Client: The target is a reductase C-terminal domain-containing protein from Mycobacteriales. Its sequence, possibly one domain of a longer chain, is: MPWFWSNQGDLRIQIVGVSDGHDDLVVRRSEDRITVLYYRDGVLIAADTVDNPRDHNAAKRALANGQTIDREAAADIEVPLKSLVRPV
Client: The binder is an antibody Fv, with a heavy chain (HC) and a light chain (LC), each numbered sequentially from its first residue. The starting design is: VH: EVKLVESGGGLVQPGGSRKLSCAASGFTIDDYNMAWVRQAPGKGPEWVAFIFFGINRKYYADTVTGRFTISRENAKNTLYLEMSSLRSEDTAMYYCARGLQPFLFHGVLAYWGQGTSVTVSS VL: DVVMTQTPLSLPVSLGDQASISCRSSQSLLLSDGITNLHWYLQKPGQSPKLLIYKVSNRFSGVPDRFSGSGSGTDFTLKISRVEAEDLGVYFCSQSNFLPATFGGGTKLEIK

Here is the predicted structure of the unmutated complex.
Amino acid sequence: MPWFWSNQGDLRIQIVGVSDGHDDLVVRRSEDRITVLYYRDGVLIAADTVDNPRDHNAAKRALANGQTIDREAAADIEVPLKSLVRPV
Amino acid sequence: EVKLVESGGGLVQPGGSRKLSCAASGFTIDDYNMAWVRQAPGKGPEWVAFIFFGINRKYYADTVTGRFTISRENAKNTLYLEMSSLRSEDTAMYYCARGLQPFLFHGVLAYWGQGTSVTVSS
Amino acid sequence: DVVMTQTPLSLPVSLGDQASISCRSSQSLLLSDGITNLHWYLQKPGQSPKLLIYKVSNRFSGVPDRFSGSGSGTDFTLKISRVEAEDLGVYFCSQSNFLPATFGGGTKLEIK
């Protein structure tokens, strides 16, 4: 897992997968939280988060199981990523 | 063309304050991690502060925590460094720097401005 | 903090020589995925640092192929196959695996 994680203050940066080679991405942002999902040929290859462990865990689980997260629906930040996990 | 132009440096007495500006063009500042890096004469660069793309999360070197504040003003596409309680060891060239790609958290600083000098001296 | 140590501090060369600069980190920069965030910069007199190599061996846009980077773990090398006058200046290595990101003290490449 190409990951750098910091607990400096209450800041949580969590990374899963390798974003190198992506051809598309989705940014999910709200007040203090951000998620970036990286795709290659429509398949999730990486995710970066700041203070969003729910999104991080969903992406981590999808990648570990050889699955993806629906690219189009992921743009709606009101939809939990966990509900968007799909077979490749 | 990516361009970063720092300003606001100069001579300041110990305990004084300064606000540095970095005017950005050729890209949207909010899409990139942005940093301030300083370099004292004859020394290697020292990372000072950065602000995450898209949100108001910030990280500071221990040497400046509580004294320096990084911020951005998206309407002006400008990054700031507010410095207070300045000490002689803060004397350096201060560079504004941008991450390599938009929406990535990696710390490689691909584009640097020309810098603005801050000298803290009695 | 990860300490980055460069050798030599000064490297006198003749134009056309090969040059080799070493950088050592105080802890391993090898992540579990094999990615290493070790970068090289060149600072010419009166200028800001310019990115040359990122992630050990990737040349940044516009960087000539006479520059190459290698290494793993704690030991890294920048090589210049044939030094040109435009290559003169101070070279810095940097790591961004760990917060805070840190830089080496520099190696000055200069004419004999």
């Amino acid at each position: 897992m190409p990951w750098f994680w910091s607990n400096q203050g209450d800041l949580r940066i969590q990374i899963v997968g390798v974003s190198d080679g992506h051809d598309d991405l989705v940014v999910r942002r709200s007040e203090d939280r951000i998620t970036v999902l990286y795709y290659r040929d429509g398949v999730l290859i990486a995710a970066d988060t700041v203070d969003n462990p729910r999104d991080h865990n969903a992406a981590k689980r999808a990648l570990a199981n050889g699955q993806t997260i629906d690219r189009e629906a992921a743009a709606d930040i009101e939809v939990p990523l966990k509900s968007l996990v799909r077979p490749v | 063309e990516v361009k970063l132009v720092e300003s606001g440096g100069g001579l300041v007495q110990p305990g004084g304050s300064r606000k540095l500006s970095c005017a950005a063009s050729g890209f949207t500042i909010d899409d990139y991690n942005m940093a301030w890096v300083r370099q004292a004469p004859g020394k290697g660069p020292e990372w000072v502060a950065f602000i995450f793309f898209g949100i108001n999360r910030k990280y500071y070197a221990d040497t400046v925590t509580g004294r320096f504040t990084i911020s951005r003003e998206n309407a002006k596409n400008t990054l700031y460094l507010e410095m207070s309680s300045l000490r002689s060891e803060d004397t350096a060239m201060y560079y504004c720097a941008r991450g390599l790609q938009p929406f990535l958290f990696h710390g490689v600083l691909a584009y640097w401005g020309q810098g603005t000098s801050v000298t803290v001296s009695s | 903090d990860v300490v980055m140590t460069q050798t030599p501090l000064s490297l006198p060369v003749s134009l056309g020589d090969q040059a080799s600069i070493s950088c050592r980190s105080s802890q391993s920069l090898l992540l579990s995925d094999g990615i290493t965030n070790l970068h090289w910069y060149l600072q010419k007199p009166g200028q800001s640092p310019k990115l040359l190599i990122y992630k050990v061996s990737n040349r940044f846009s516009g960087v000539p192929d006479r520059f190459s980077g290698s290494g793993s773990g704690t030991d890294f090398t920048l090589k210049i196959s044939r030094v040109e006058a435009e290559d003169l200046g101070v070279y810095f290595c940097s790591q961004s695996n760990f917060l805070p990101a840190t830089f080496g003290g520099g190696t000055k490449l200069e004419i004999k």
Client: What does the site offer?

Consultant: Mostly a strand surface. Target Ile13, Ile15, Leu25, Val27, Ile34, Val36 and Val50 give it a greasy face. Charge surrounds them: Arg29 and Arg33, and the acids Asp10, Asp20, Glu31, Asp32, Asp48 and Asp51. Every structure and every binding effect discussed here is a computer's prediction, not a laboratory measurement. The starting design has no reliable predicted placement on the target, so its contacts can't be listed.

Client: The first step makes two CDR-H2 replacements, HC F52M and HC Y59L. Neither old residue has a dependable contact. What happens to affinity for the target?

Consultant: Predicted affinity holds steady, and the running best stays as it is. The variant has no reliable placement either. Both replacements swap an aromatic ring for a flexible nonpolar chain, but the model offers no contacts to explain the tie.

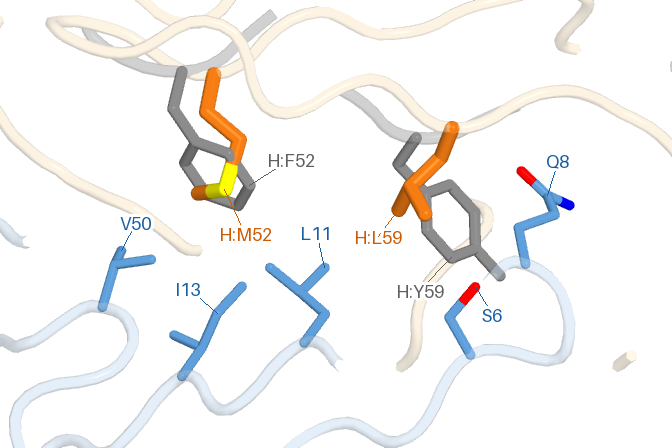
HC F52M and Y59L, old side chains gray and new ones orange, near target Leu11, Ile13 and Val50 in blue. In every panel, a dashed line is a polar contact in that particular model; the text counts only contacts that most of the models share.

Client: The next step combines HC F103R in CDR-H3, LC L31D in CDR-L1 and LC L99V in CDR-L3. The old contacts are still unknown. How would this binder fare relative to the running best?

Consultant: It is likely worse, by prediction, so none of the three is kept. Again there is no trustworthy pose. Two replacements put charge where there was a nonpolar side chain, which may cost something on a greasy surface, but the three effects can't be separated.

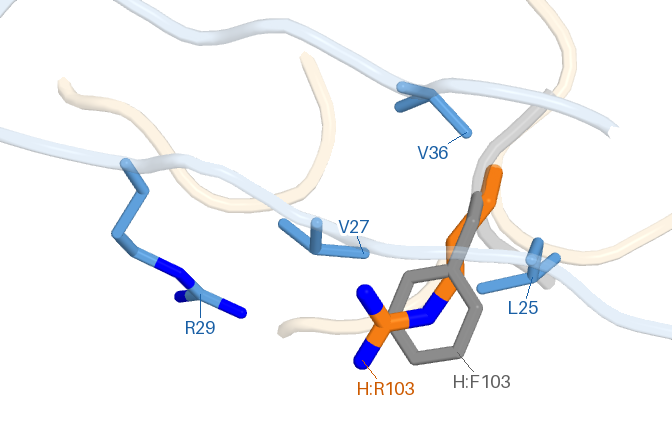
HC F103R near target Leu25, Val27, Arg29 and Val36.

Client: Now HC F105A in CDR-H3, LC D33S in CDR-L1 and LC F98Y in CDR-L3, once more without known contacts. Claim: this variant is a better binder than the running best. Agree or disagree?

Consultant: Disagree; the two are predicted to be about equal, and the running best is unchanged. With no dependable placement before or after, the contacts can't say whether the replacements are harmless or offset one another.

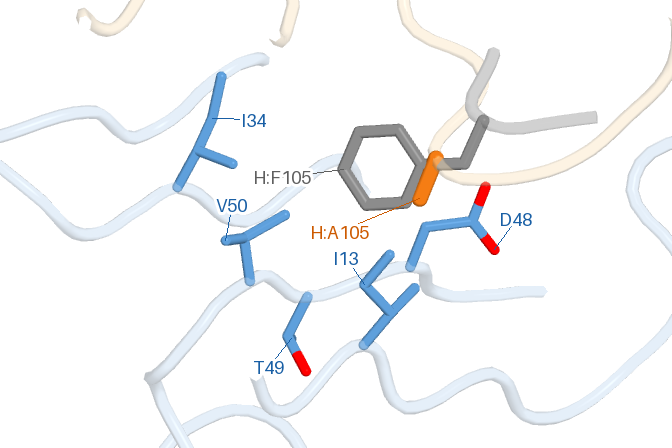
HC F105A near target Ile13, Ile34, Asp48, Thr49 and Val50.

Client: This step tries HC F105L in CDR-H3 with LC S32N in CDR-L1. The old residues' contacts are unresolved. Hypothetically, would the pair make the binder worse or better?

Consultant: Better, by prediction, and both carry forward into a new running best. HC Leu105 now rests against target Ile34, Asp48, Thr49 and Val50, while LC Asn32 only brushes Met1. A compact nonpolar side chain plausibly suits Ile34 and Val50, though the pair is not tested apart.

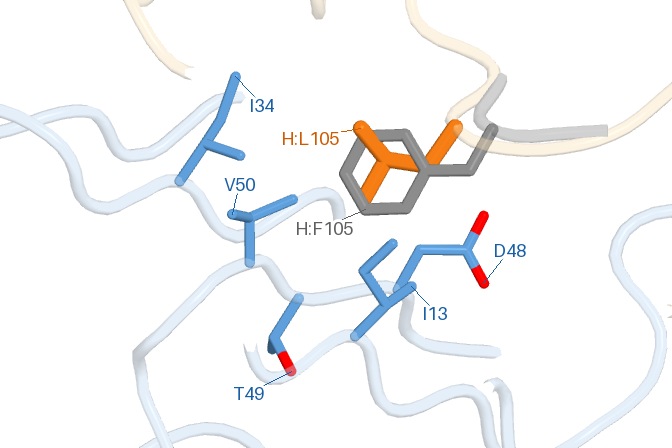
HC F105L near target Ile13, Ile34, Asp48, Thr49 and Val50.

Client: With contacts now visible, HC Asp30 in CDR-H1 forms a salt bridge with target Arg29, and HC Ile55 in CDR-H2 lies against Asp32, Ile34 and Val50. Suppose D30E and I55H were present. Would this become a poorer binder?

Consultant: Yes, a poorer one is predicted, and neither is kept. The reliable placement is lost, so no new contacts can be read. D30E keeps the negative charge, whereas I55H trades a nonpolar side chain for a polar one; either could contribute.

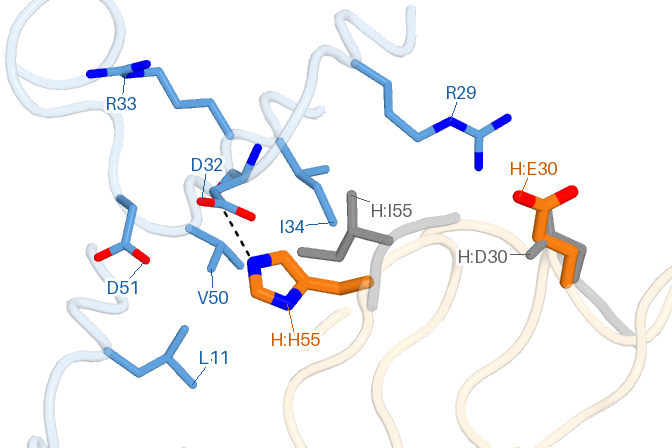
HC I55H and D30E near target Arg29, Asp32, Ile34 and Val50.

Client: Three replacements come next. HC K58S in CDR-H2 removes a lysine that grazes target Gln8. HC H106F in CDR-H3 replaces a histidine set against Phe4 and Ile15. LC D33N in CDR-L1 replaces an aspartate beside Val18. What happens to affinity?

Consultant: Predicted affinity rises, and all three carry forward. HC Ser58 still grazes Gln8. HC Phe106 sits against Ile13 and Ile15, and the side chain of LC Asn33 hydrogen-bonds to the backbone of Gly17 while staying beside Val18. Elsewhere, HC Phe53 gains Val27 and HC Ile55 loses Val50. A nonpolar ring probably suits the two isoleucines better than histidine, but the gain belongs to the set.

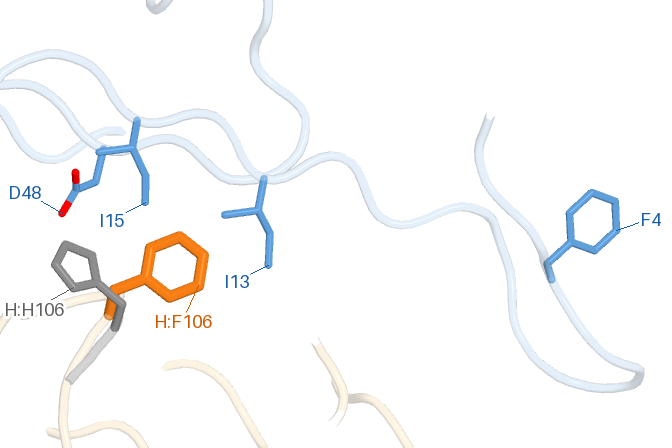
HC H106F near target Phe4, Ile13, Ile15 and Asp48.

Client: Two CDR-H3 replacements follow, HC F103R and HC L105F. Phe103 lies against target Leu25 and Val27, and its backbone bonds to Tyr38. Leu105 contacts Ile34, Val36, Asp48, Thr49 and Val50. Relative to the running best, how would this binder fare?

Consultant: It is likely worse, by prediction, and the running best stands. Arg103 keeps all of Phe103's listed contacts. Phe105 gains Ile13 but loses Val36. Arginine's charge may be a poor match for Leu25 and Val27, though the larger ring at 105 could also be at fault.

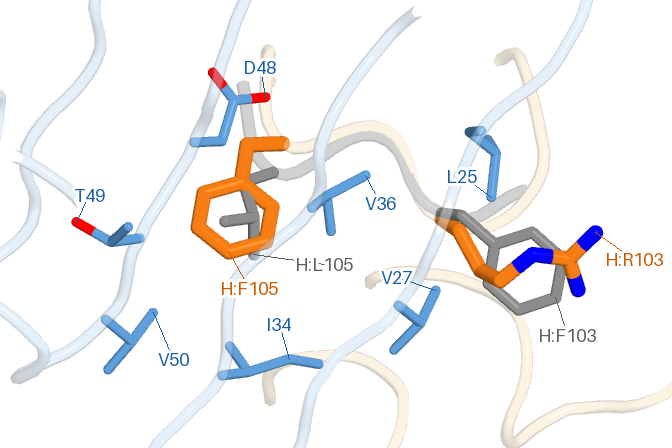
HC L105F and F103R near target Leu25, Val27, Ile34 and Val36.

Client: Next are HC F53V in CDR-H2 and HC F103S in CDR-H3. Phe53 covers target Val27, Ile34 and Val36; Phe103 has the contacts just described. Claim: this variant is a better binder than the running best. Agree or disagree?

Consultant: Disagree; it is predicted to bind far worse, and neither is kept. Val53 merely grazes Ile34, and Ser103 merely grazes Tyr38. HC Leu105 also loses Ile34 and Val36. Removing two aromatic rings at once likely strips away much nonpolar contact, but the share due to each is unknown.

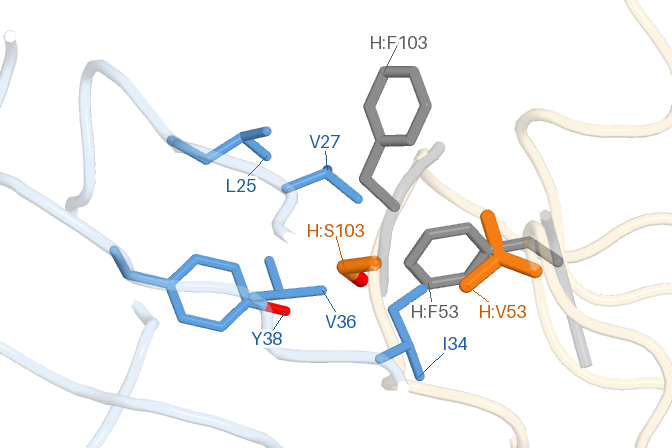
HC F103S and F53V near target Leu25, Val27, Ile34, Val36 and Tyr38.

Client: This step pairs HC L105F with LC L99V in CDR-L3. HC Leu105 has its five contacts as before, and LC Leu99 lies against target Ile13. Hypothetically, is the binder worse or better?

Consultant: Worse, by prediction, so the running best holds. HC Phe105 again gains Ile13 and loses Val36, while LC Val99 has no lasting contact. HC Phe53 also loses Val27. The shorter valine may fall short of Ile13, but the ring at 105 is an equally open explanation.

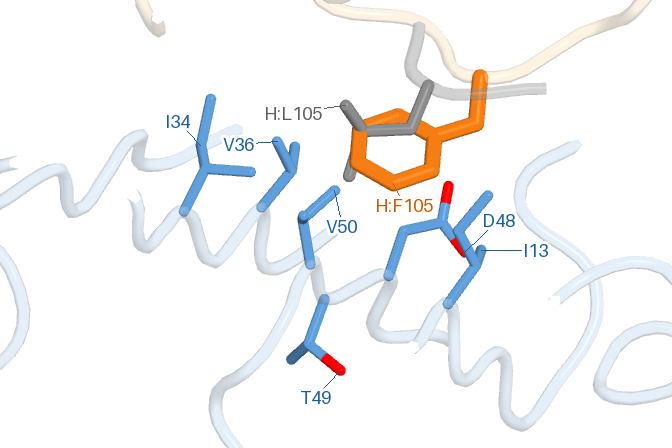
HC L105F near target Ile13, Ile34, Val36, Asp48, Thr49 and Val50.

Client: HC L105F returns, now with HC F53I in CDR-H2. Phe53 still covers target Val27, Ile34 and Val36, and Leu105 is unchanged. Suppose both were present. Would this be a poorer binder?

Consultant: Yes, a poorer one is predicted, and both are dropped. Ile53 retains only Ile34. Phe105 keeps all five of Leu105's contacts, so contact loss there explains nothing. HC Arg57 loses its hydrogen bond to the backbone of Asp10, a polar loss that may matter.

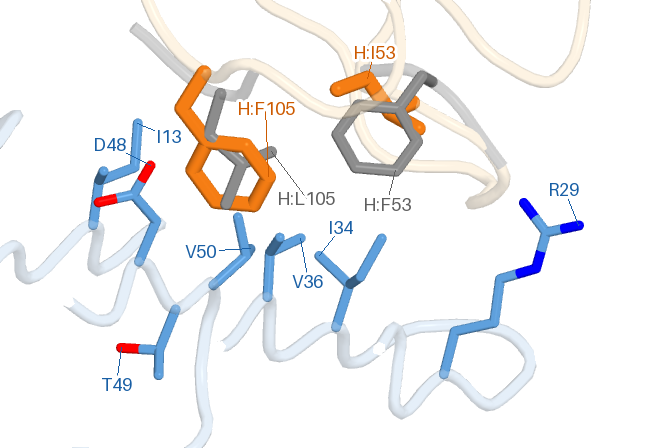
HC L105F and F53I near target Ile13, Arg29, Ile34, Val36 and Val50.

Client: Now HC Q101N in CDR-H3, where Gln101 lightly meets target His22, and LC K55R in CDR-L2, where Lys55 forms a salt bridge with Asp20. What happens to affinity?

Consultant: Predicted affinity falls, and neither replacement is kept. HC Asn101 has no lasting contact. LC Arg55 keeps the salt bridge and adds a hydrogen bond to Ser19, as expected from its preserved positive charge. The cost may lie in HC Leu105, which loses Ile34, Val36 and Thr49, though what causes that shift is unclear.

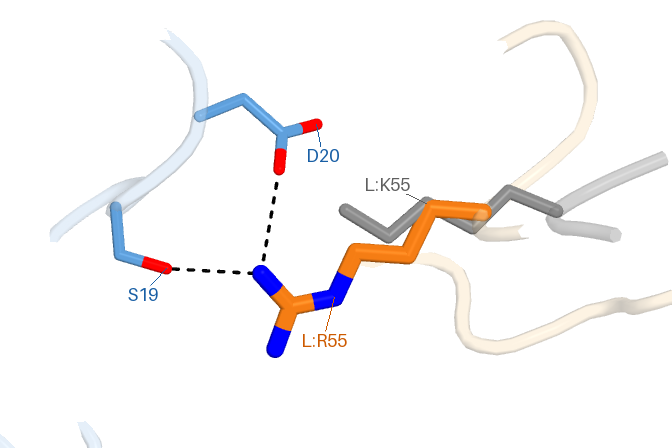
LC K55R near target Ser19 and Asp20.

Client: HC F53P in CDR-H2 comes with LC N97S in CDR-L3. Phe53 covers target Val27, Ile34 and Val36; LC Asn97 has no lasting contact. Were the binder to carry both, how would it fare against the running best?

Consultant: It is likely far better, by prediction, and both carry forward. Pro53 only skims Ile34, and LC Ser97 still has no lasting contact. HC Phe103 gains Ile34 but loses Leu25, and the side chain of HC Arg57 now bonds to the backbone of Asp32. Direct contacts at 53 don't explain so large a gain. Proline's stiffness may help shape the loop, but that is a guess, and the pair is not separated.

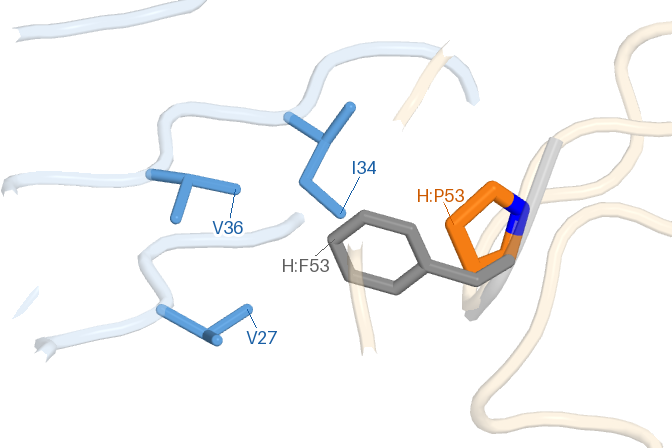
HC F53P near target Val27, Ile34 and Val36.

Client: Three heavy-chain replacements follow: D30S in CDR-H1, I55Y in CDR-H2 and F103Y in CDR-H3. Asp30 has its salt bridge with target Arg29, Ile55 lies along Glu31 to Ile34, and Phe103 contacts Val27, Ile34 and Val36. Claim: this is a better binder than the running best. Agree or disagree?

Consultant: Disagree; it is predicted to bind far worse, and none is kept. Tyr55 retains the old contacts and adds Val50, Asp51 and the backbone of Asp32. Tyr103 also keeps its neighbors and adds hydrogen bonds to Arg29 and, through its backbone, Tyr38. Ser30 touches nothing lasting. Losing the charge pair with Arg29 may hurt, but the added contacts leave the size of the drop unexplained.

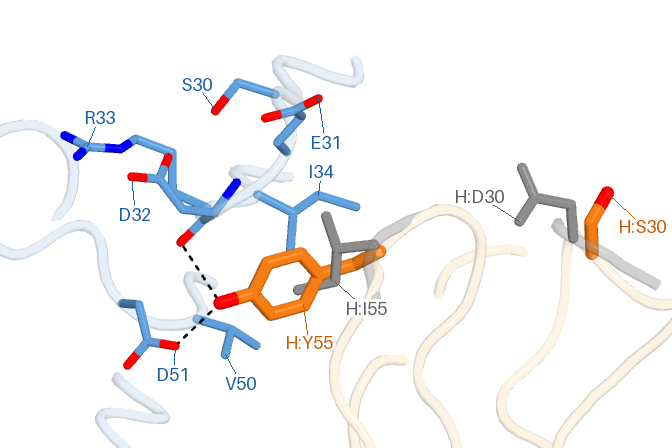
HC I55Y and D30S near target Glu31, Asp32, Arg33, Ile34, Val50 and Asp51.

Client: This step combines HC P53M and HC F103D. Pro53 only skims target Ile34, and Phe103 contacts Val27, Ile34 and Val36. Hypothetically, worse or better?

Consultant: Far worse, by prediction, and the running best stays. Met53 gains fuller contact with Val27 and Ile34, but Asp103 reaches only Tyr38. HC Leu105 also loses Ile34 and Val36. A negative charge is probably a poor substitute for a ring on this nonpolar patch, though P53M may share the blame.

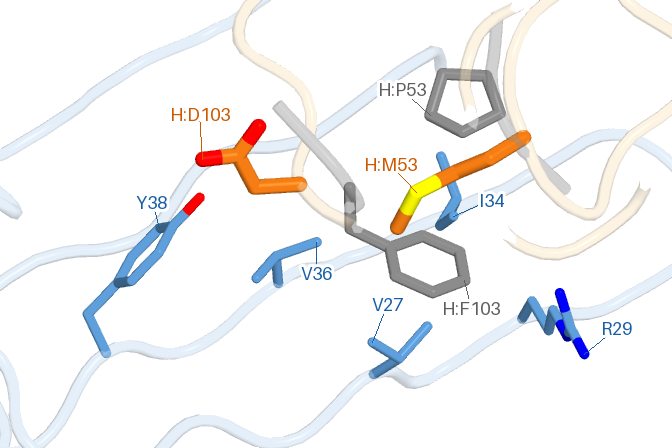
HC F103D and P53M near target Val27, Arg29, Ile34, Val36 and Tyr38.

Client: Now HC R57Q in CDR-H2, HC F103R in CDR-H3 and LC L99I in CDR-L3. Arg57 forms a salt bridge with target Asp51 and bonds to the backbones of Asp10 and Asp32. Phe103 keeps its three contacts, and LC Leu99 lightly meets Leu11 and Ile13. Suppose all three were present. Is this a poorer binder?

Consultant: Yes, a far poorer one is predicted, and none is kept. No dependable placement remains, so the new contacts are unknown. Glutamine can't supply Arg57's positive charge among those acids, which may weigh heavily, but the three changes are inseparable.

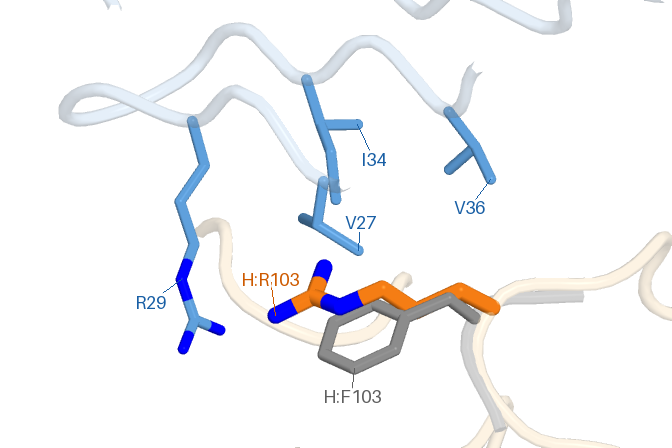
HC F103R laid onto the earlier design's pose, near target Val27, Arg29, Ile34 and Val36.

Client: Next, HC I55T in CDR-H2 and HC L105A in CDR-H3. Ile55 lies along target Glu31, Asp32, Arg33 and Ile34; Leu105 contacts Ile34, Val36, Asp48 and Thr49. What happens to affinity?

Consultant: Predicted affinity falls sharply, and both are dropped. Thr55 loses only Glu31, but Ala105 has no lasting contact. The whole pose shifts, and HC Arg57 gives up the backbone of Asp32. Alanine is probably too small to replace leucine's nonpolar contact, though I55T may contribute.

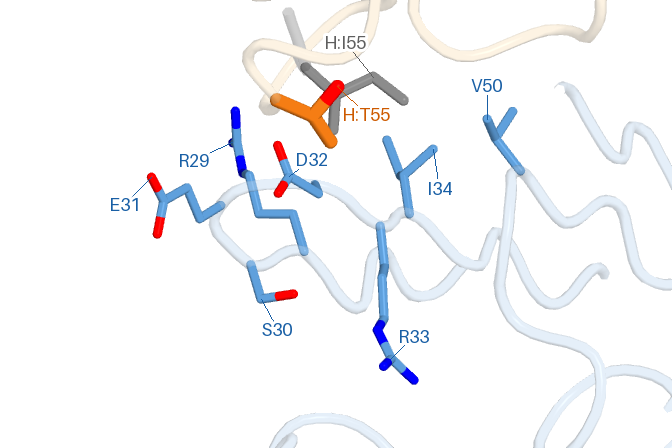
HC I55T near target Glu31, Asp32, Arg33, Ile34 and Val50.

Client: This step brings HC F103D back with LC I35T in CDR-L1. HC Phe103 contacts target Val27, Ile34 and Val36, and LC Ile35 sits against Val18. Were the binder to carry both, how would it fare?

Consultant: It is likely far worse than the running best, by prediction, so neither is kept. Asp103 again reaches only Tyr38, while LC Thr35 stays beside Val18. The pose shifts, and HC Leu105 loses Ile34 and Val36. Charge in place of a nonpolar ring is the likelier problem, but the pair can't be split.

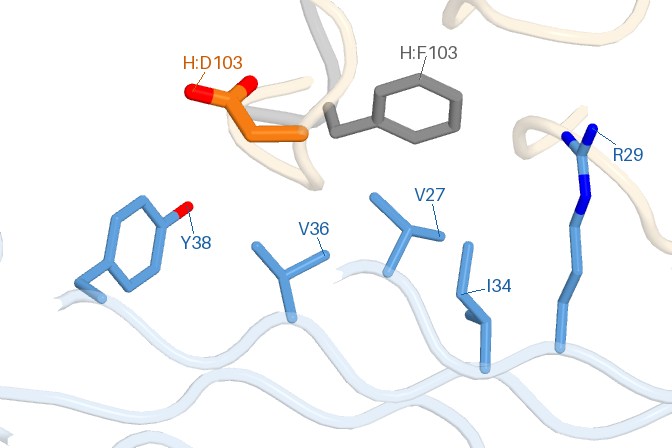
HC F103D near target Val27, Arg29, Ile34, Val36 and Tyr38.

Client: Which design finishes as the overall best?

Consultant: The one formed by HC F53P with LC N97S, which also carries HC F105L, K58S and H106F and LC S32N and D33N. It is predicted to be far better than the start, with a confident interface. Its sequence is: VH: EVKLVESGGGLVQPGGSRKLSCAASGFTIDDYNMAWVRQAPGKGPEWVAFIFPGINRSYYADTVTGRFTISRENAKNTLYLEMSSLRSEDTAMYYCARGLQPFLLFGVLAYWGQGTSVTVSS VL: DVVMTQTPLSLPVSLGDQASISCRSSQSLLLNNGITNLHWYLQKPGQSPKLLIYKVSNRFSGVPDRFSGSGSGTDFTLKISRVEAEDLGVYFCSQSSFLPATFGGGTKLEIK

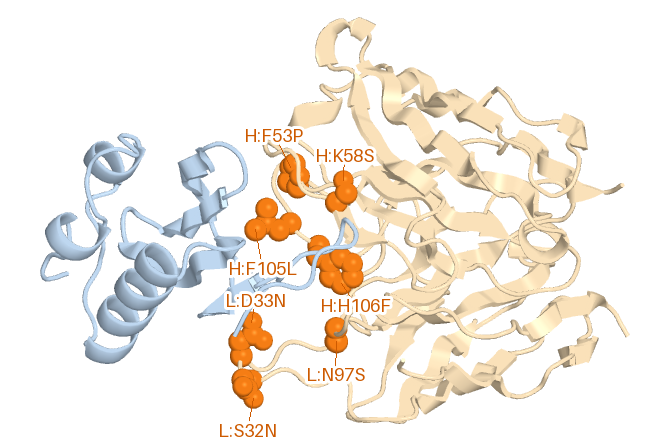
The final complex, target pale blue and binder pale orange, with side chains that differ from the start as orange spheres.

Client: So what does this target want from a binder?

Consultant: The predictions favor a nonpolar center with charges placed around it. At HC 103, they favor phenylalanine against Val27, Ile34 and Val36: arginine, serine, aspartate and tyrosine all appear in losing combinations. At HC 105, leucine is favored. Phenylalanine loses in three combinations, and alanine loses badly once contacts are established, though it ties earlier without a reliable pose.

At the rim, they favor HC Arg57 among Asp10, Asp32 and Asp51, HC Asp30 facing Arg29, and LC Lys55 facing Asp20. Arginine at LC 55 keeps that salt bridge, so its losing step doesn't show that it is unsuitable. HC Ile55 is favored over histidine, tyrosine and threonine, always with other changes present. LC Asn33 offers a polar link to Gly17.

HC 53 is the caution. Proline wins there with little contact, while valine, isoleucine and methionine sit in losing sets, so more contact is not a dependable guide. What to avoid is charge or lost bulk at HC 103, a side chain too small at HC 105, and the loss of the rim's charge pairs. Since every step changes more than one residue, each of these lessons remains a lead for single-replacement tests.